Shaping a nanobody against a nuclear transport factor 2 family protein

The surface covered by this nanobody consisted of beta strands bordered by helices and loops, with aromatic, aliphatic and charged side chains intermixed. It belonged to a nuclear transport factor 2 family protein from Cyclobacteriaceae. All structures and binding effects described here were computed, and none was measured.

Target sequence: MNQTQKQIASDFSLGNFAEVFEYMADNIRWEIIGEQTLEGKEMVKTHCQNIATYFQSVSTDFKIHQTIEENGKVAIIGLGEFIREGKTVSKISACDVYQFDSENKISSISSYCIEVFKTKNP

Starting nanobody: QVQLQESGGGLVQAGGSLRLSCAASGNLSDYHAVGWYRQAPGKEREFVAGIVETTTLYADSVKGRFTISRDNAKNTVYLQMNSLKPEDTAVYYCAAIGLLRFAIYWGQGTQVTVSS

Backbone model:
Amino acid sequence: MNQTQKQIASDFSLGNFAEVFEYMADNIRWEIIGEQTLEGKEMVKTHCQNIATYFQSVSTDFKIHQTIEENGKVAIIGLGEFIREGKTVSKISACDVYQFDSENKISSISSYCIEVFKTKNP
Amino acid sequence: QVQLQESGGGLVQAGGSLRLSCAASGNLSDYHAVGWYRQAPGKEREFVAGIVETTTLYADSVKGRFTISRDNAKNTVYLQMNSLKPEDTAVYYCAAIGLLRFAIYWGQGTQVTVSS
Repeated sequence: MNQTQKQIASDFSLGNFAEVFEYMADNIRWEIIGEQTLEGKEMVKTHCQNIATYFQSVSTDFKIHQTIEENGKVAIIGLGEFIREGKTVSKISACDVYQFDSENKISSISSYCIEVFKTKNP
Repeated sequence: QVQLQESGGGLVQAGGSLRLSCAASGNLSDYHAVGWYRQAPGKEREFVAGIVETTTLYADSVKGRFTISRDNAKNTVYLQMNSLKPEDTAVYYCAAIGLLRFAIYWGQGTQVTVSS
């Protein structure tokens, strides 16, 4: 049974990229709004692998608060926390918007992230 | 977009030390994390060390030997590499992790070669 669009989108937003790679369209476009844009499946896969390596080295926690889906589109709304020594040092409010094609593959991702808290360095 | 320029790479004998520098064109305080990755021939790029906010982080393979630091006035990140081993041979890349959880910005890399 193929994974649902909701499950695929959720895995990507949570950083669980391995289950998502087979559901990426060859011409996928990933727009990290205000930061960078990645074009094509190989570029997106490589970027995801580098992110996963970084996340293995830090304490992070991303919680999904709401999921909206309609006709091949999924929006994942959540909060990411970066935790050090038991204390949250930054929070990122996120909305990731996924477009799926007729073959149940992601054709585009738009990631909107807003910093809502950061501990200042004295 | 930040632009990152590494320097300080080179050839060093095993047991030796080397200090890498990464100068940034943008304000590094605008980024969630800054750090170093490395890529040996035929291997995937791997995390080495990073600064997330005020906290330093290290890959297990370099703990106790490498020290990451930053100088906010110079907008520069450093990697002090001590007790170098041949397996530390790689191209070392400076990286900045954007405030957004997914953005990574790379320097061009600097070669470090550790001879036995």

Numbering runs sequentially along each chain, without an antibody scheme. Every swap was made in the binder, and each mutant was compared with the parent sequence, meaning the best design up to that point.

The first mutant, L100N/R101V/A103L/Y105N, altered the CDR3 loop. Binder L100 and R101 had rested against target C113, with R101 also forming a salt bridge to target D96, while binder A103 and Y105 had lain against target E35 and Q36. The set was predicted to be harmful. No reliable binding arrangement emerged. Losing nonpolar contact and a charge pair together may have been responsible, but no swap could be singled out.

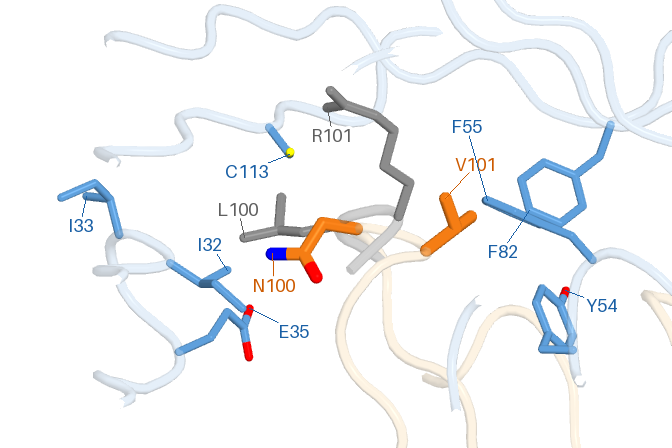
Binder swaps R101V and L100N near target I32, E35, F82 and C113, with old side chains gray, new ones orange and target residues blue. In every panel, a dashed line is a polar contact in that particular model; some don't hold up in repeat predictions, and the text doesn't count them.

In T55L/F102G, binder T55 of CDR2 had touched target R84, and binder F102 of CDR3 had nestled among target F17, W30, I32, I51 and S111. This pair was predicted to be harmful, and the nanobody could not be placed with confidence. Glycine has no side chain, so it probably left that largely nonpolar pocket empty.

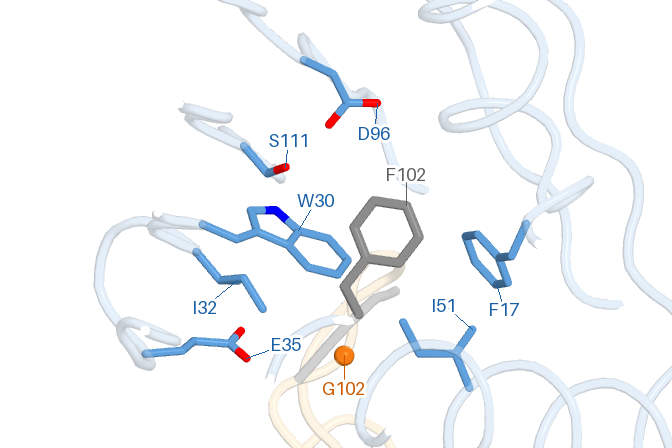
Binder swap F102G with target F17, W30, I32, I51 and S111.

E53W/T54L/F102I/Y105N changed the same pocket residue, along with binder Y105, which had hydrogen-bonded to target E35, and binder E53 and T54, which had only grazed the target. The prediction was that these swaps were harmful. The complex was too uncertain to interpret, although a beta-branched isoleucine may have fitted the pocket poorly.

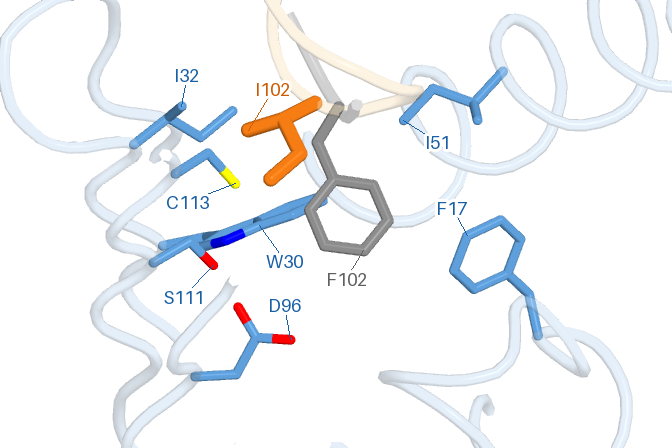
Binder swap F102I among target F17, W30, I32, I51 and D96.

Next came L57I/I104F. Binder L57 had leaned on target R84, while binder I104 had fitted against target H47, N50 and I51 and hydrogen-bonded through its backbone to target Q36. The mutant was predicted to be harmful and had no dependable pose. Both swaps preserved nonpolar character, which suggested a problem of shape, perhaps a ring too bulky to sit against the target helix.

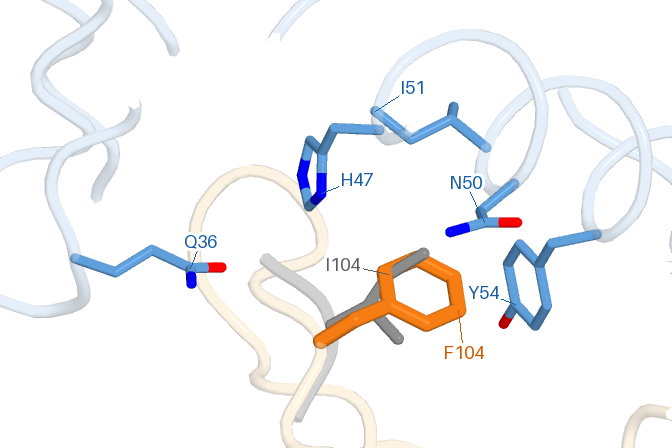
Binder swap I104F beside target Q36, H47, N50, I51 and Y54.

S29G/L57Y/L100R/F102Y replaced binder residues that had met, respectively, target K118, target R84, target E35 and C113, and the pocket. Together the swaps were predicted to be harmless but no improvement, so the parent sequence stayed. Binder Y57 moved to target S57 and V58. Binder R100 formed a salt bridge with target D96 and binder Y102 hydrogen-bonded to it, but binder R101 lost its own bridge there. The acid seemed simply to have traded partners.

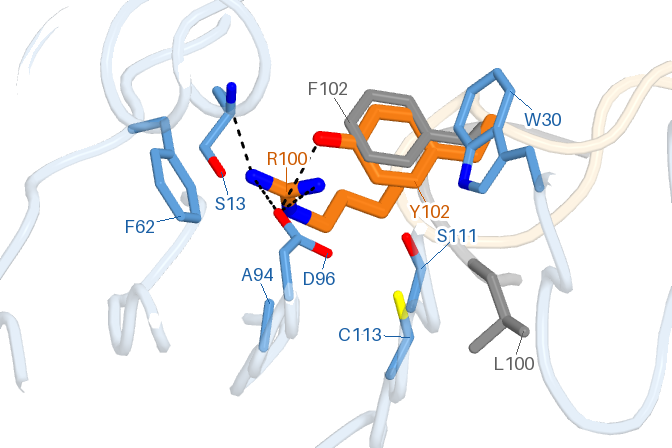
Binder swaps F102Y and L100R with target W30, D96, S111 and C113.

In H32L/E53D/R101H/Y105V, binder H32 had touched target F82, binder E53 had made only glancing contact, and binder R101 and Y105 had engaged target D96 and E35, respectively. This combination was also predicted to be harmless, and was not kept. In a shifted pose, binder H101 hydrogen-bonded to target D96 and binder D53 paired with target R84, while binder V105 had no lasting contact. Gains and losses plausibly cancelled.

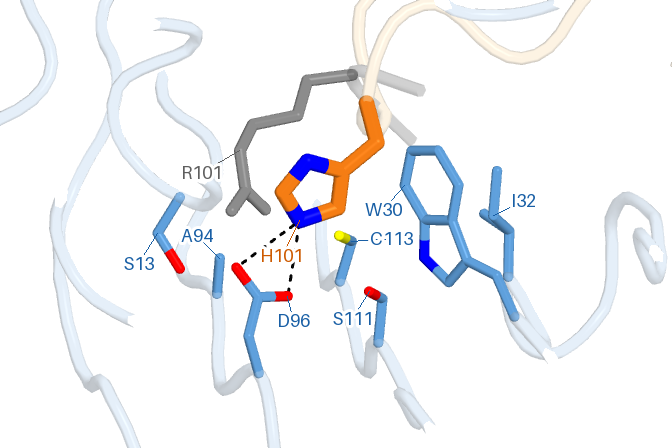
Binder swap R101H near target W30, I32, D96 and S111.

I97V/R101W/I104L/Y105T changed CDR3 residues that had contacted, in order, target Y54, D96, the helix around H47, and E35. It was predicted to be harmful, with no convincing placement of the binder. Tryptophan cannot reproduce arginine's charge, and leucine branches differently from isoleucine, so either swap could have disturbed the loop's fit.

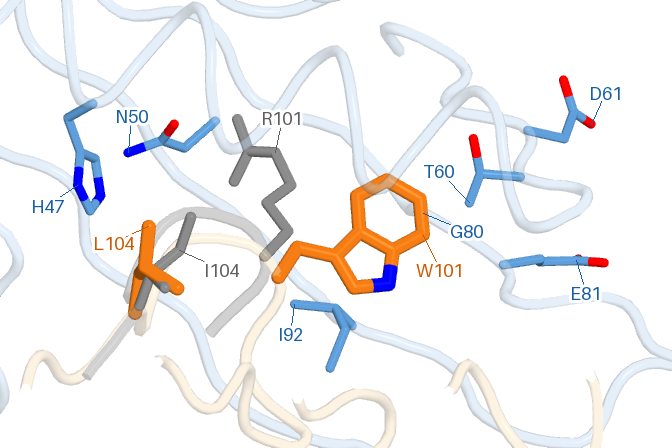
Binder swaps R101W and I104L with target H47, N50, T60 and I92.

T55V/F102L revisited the binder threonine beside target R84 and the phenylalanine in the pocket. These swaps were predicted to be harmless, leaving the parent sequence unchanged. Binder L102 touched target I32 and F55 and kept the backbone hydrogen bond to target H47. Binder framework residues Y37 and F47 gained contacts with target N50 and T53, perhaps offsetting losses elsewhere. An aromatic ring at binder position 102 thus appeared dispensable.

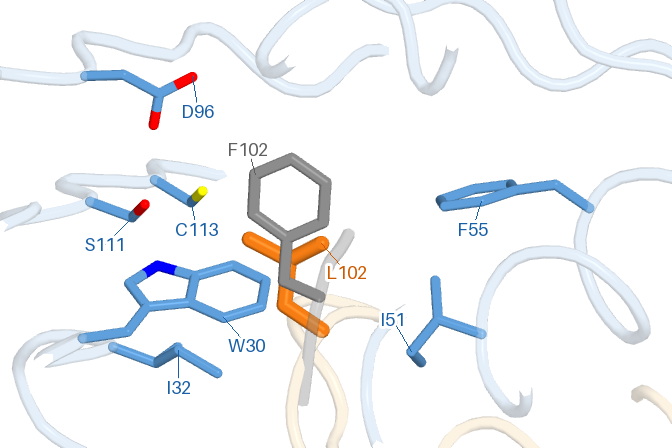
Binder swap F102L among target W30, I32, I51 and F55.

In Y31F/H32N/T55R/F102R, binder Y31 had lacked a stable contact, binder H32 and T55 had touched target F82 and R84, respectively, and binder F102 had occupied the pocket. The mutant was predicted to be very helpful and became the parent sequence. The pose shifted, and binder R102 lay against target W30 while taking over the salt bridge to target D96 from binder R101. Binder R55 hydrogen-bonded to the backbone of target S57, and binder E53 paired with target R84. Arginine probably suited a pocket with both nonpolar walls and an acid, since it carries a positive charge at the end of a hydrocarbon chain. The gain, however, belonged to all four swaps together.

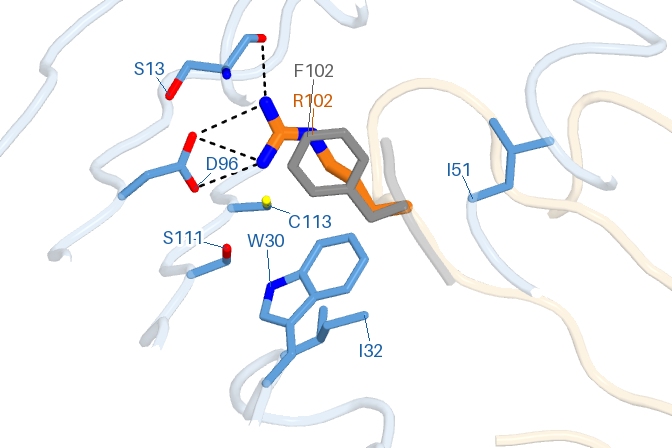
Binder swap F102R with target S13, W30, I32 and D96.

S29D/F31Y/R55I/R102Y replaced two CDR1 residues with little or no contact, plus the binder arginines that had reached target S57 and D96. It was predicted to be very harmful. Binder Y102 filled the pocket and hydrogen-bonded to target D96, and binder I55 touched target R84, but the pose moved and binder E53 lost its salt bridge. A neutral hydroxyl may have been a poor substitute for the charge, even though binder R101 paired with target D96 again.

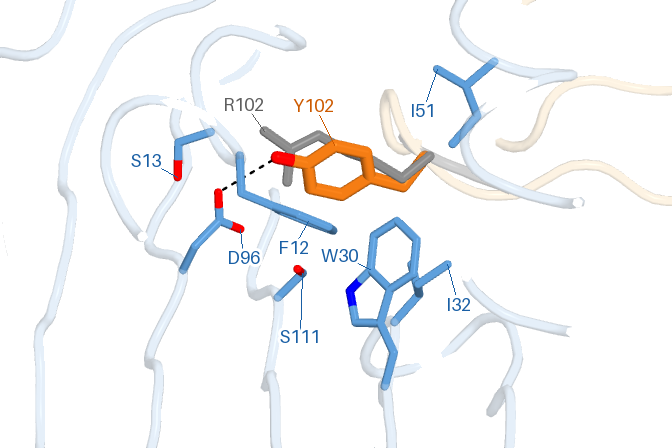
Binder swap R102Y among target W30, I32, I51, D96 and S111.

In D30L/G50E/E53T/R102M, binder D30, E53 and R102 had formed salt bridges with target K118, R84 and D96, respectively, and binder G50 had brushed target Y54. The predicted effect was very harmful, and no trustworthy complex resulted. Loss of the charge pairs was a likely cause, though a glutamate in the space of a glycine could also have caused crowding.

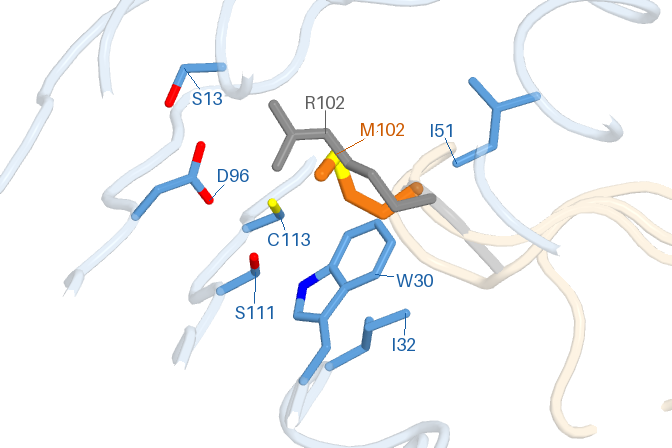
Binder swap R102M near target S13, W30, I32 and D96.

S29L/V34M altered CDR1, where binder S29 had only skimmed target K118 and binder V34 had done the same with target Y54. The pair was predicted to be helpful and was carried into the parent sequence. Binder L29 made no stable contact and M34 remained marginal, so their own contacts did not explain the gain. The pose shifted, however, bringing binder N32, A33 and V52 against target F55. The swaps may have acted indirectly, through the seating of the loops.

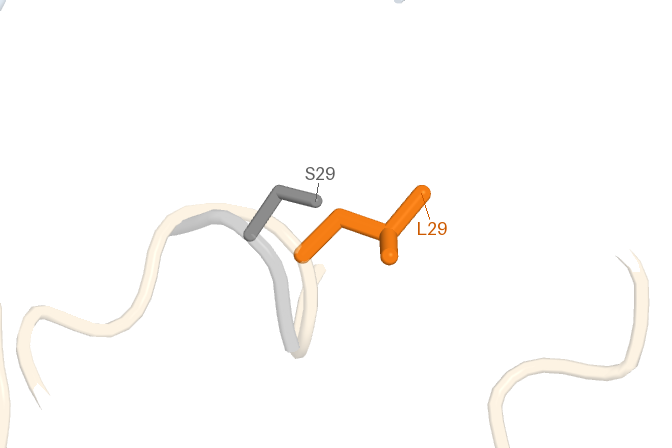
Binder swap S29L, with the old binder laid onto the new pose and no target residue near enough to draw.

In N27E/V52I/A103G/Y105D, binder N27 and A103 had made little or no contact, binder V52 had rested on target Y54 and F55, and binder Y105 had hydrogen-bonded to target E35. This set was predicted to be very harmful. Binder D105 put a negative charge close to target E35, and in the altered pose binder I52, N32 and A33 no longer lay against target F55. Charge repulsion and poorer packing probably both contributed.

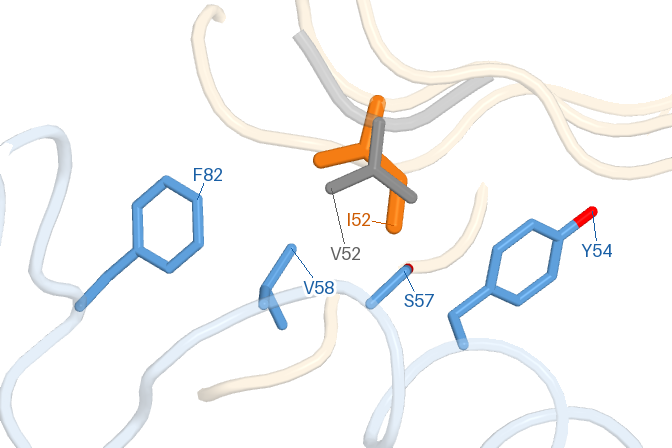
Binder swap V52I with target Y54, S57, V58 and F82, the old binder laid onto the new pose.

L28I/G98D changed a CDR1 residue and a CDR3 residue, neither of which had touched the target consistently. It was predicted to be harmless and was not adopted. The new side chains also found no regular partner. The pose shifted, with binder N32 moving from target F55 to target V58, among other exchanges that apparently balanced out.

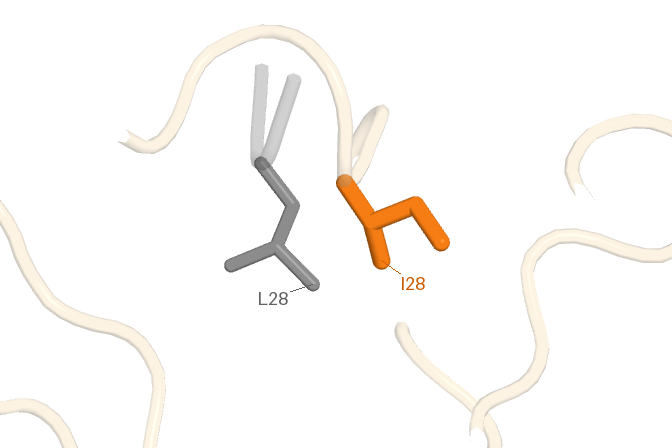
Binder swap L28I, with no target residue close enough to draw.

In R55Y/R101P/R102S/I104P, binder R55 had hydrogen-bonded to the backbone of target Y54, and binder R101 to that of target V58 and S59. Binder R102 had paired with target D96, and the backbone of binder I104 had bonded to target Q36. The swaps were predicted to be very harmful, leaving no credible pose. All three arginines were gone, and the prolines, which restrict the backbone and lack an amide hydrogen, may also have distorted CDR3.

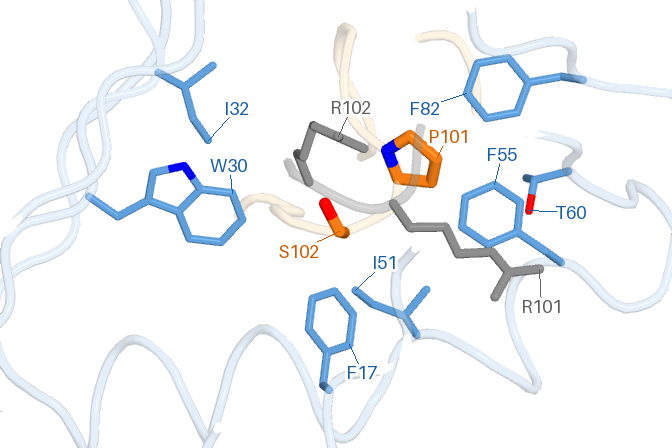
Binder swaps R102S and R101P with target W30, I51, F55 and T60.

L28I/E53G changed binder L28, which had no persistent contact, and binder E53, the salt-bridge partner of target R84. The result was predicted to be harmful. Neither new residue held on to the target. Because L28I had been tolerated alongside G98D, the likelier cause was E53G, through the lost charge pair or a more flexible CDR2.

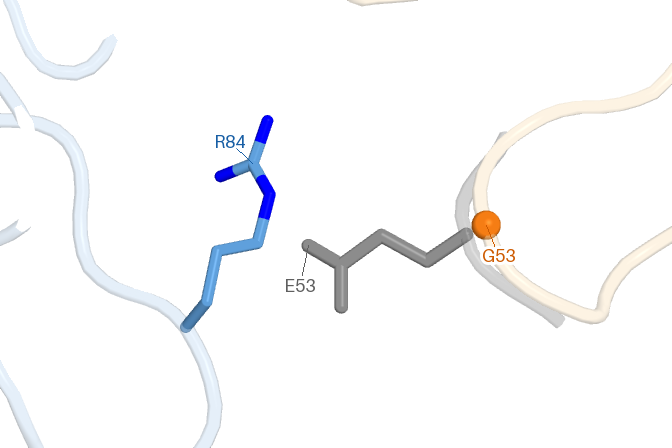
Binder swap E53G beside target R84.

R55A/R102N replaced binder R55, which had bonded to the backbone of target Y54, and binder R102, which had contacted target S13, W30, H47 and D96. This mutant was predicted to be very harmful, and its position on the target was uncertain. Asparagine is polar but short and uncharged, so it probably could not do arginine's work in the pocket, although the loss at binder position 55 may have mattered too.

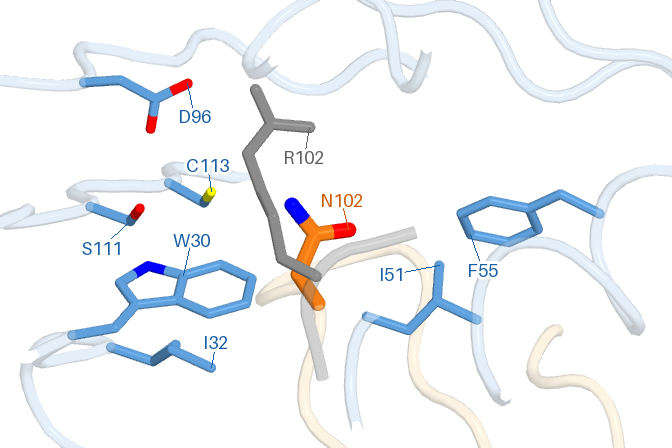
Binder swap R102N among target W30, I32, I51 and D96.

The best design overall carried S29L/Y31F/H32N/V34M/T55R/F102R, a combination predicted to be very helpful relative to the start, and its interface was modelled with confidence.

Final nanobody: QVQLQESGGGLVQAGGSLRLSCAASGNLLDFNAMGWYRQAPGKEREFVAGIVETRTLYADSVKGRFTISRDNAKNTVYLQMNSLKPEDTAVYYCAAIGLLRRAIYWGQGTQVTVSS

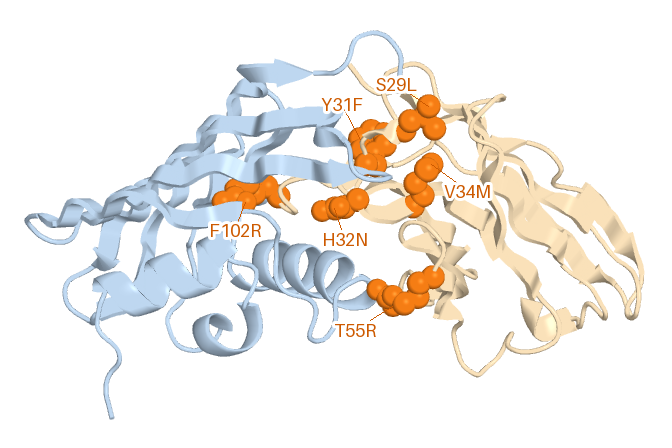
The whole final complex, with the target pale blue, the binder pale orange and side chains that differ from the start shown as orange spheres.

The predictions favored a long, positive side chain at binder position 102, able to lie along target W30 and reach target D96. Every mutant that removed this arginine was predicted to be very harmful, though each carried other swaps. Around it, the favored CDR3 had leucines at 99 and 100 against target F82 and I92, arginine at 101 bonding to the target's loop backbone, isoleucine at 104 against target H47 and I51, and tyrosine at 105 bonding to target E35.

The predictions also favored compact side chains at binder positions 32, 33, 52 and 97 over the aromatic patch of target Y54 and F55, supported along that helix by binder Y37, F47, R55 and L57. Acids at binder positions 30 and 53 complemented target K118 and R84. The changes to avoid, judged mostly from combined swaps, were an acid facing target E35, loss of the acid facing target R84, a different shape at binder position 104, and prolines in the contacting stretch of CDR3.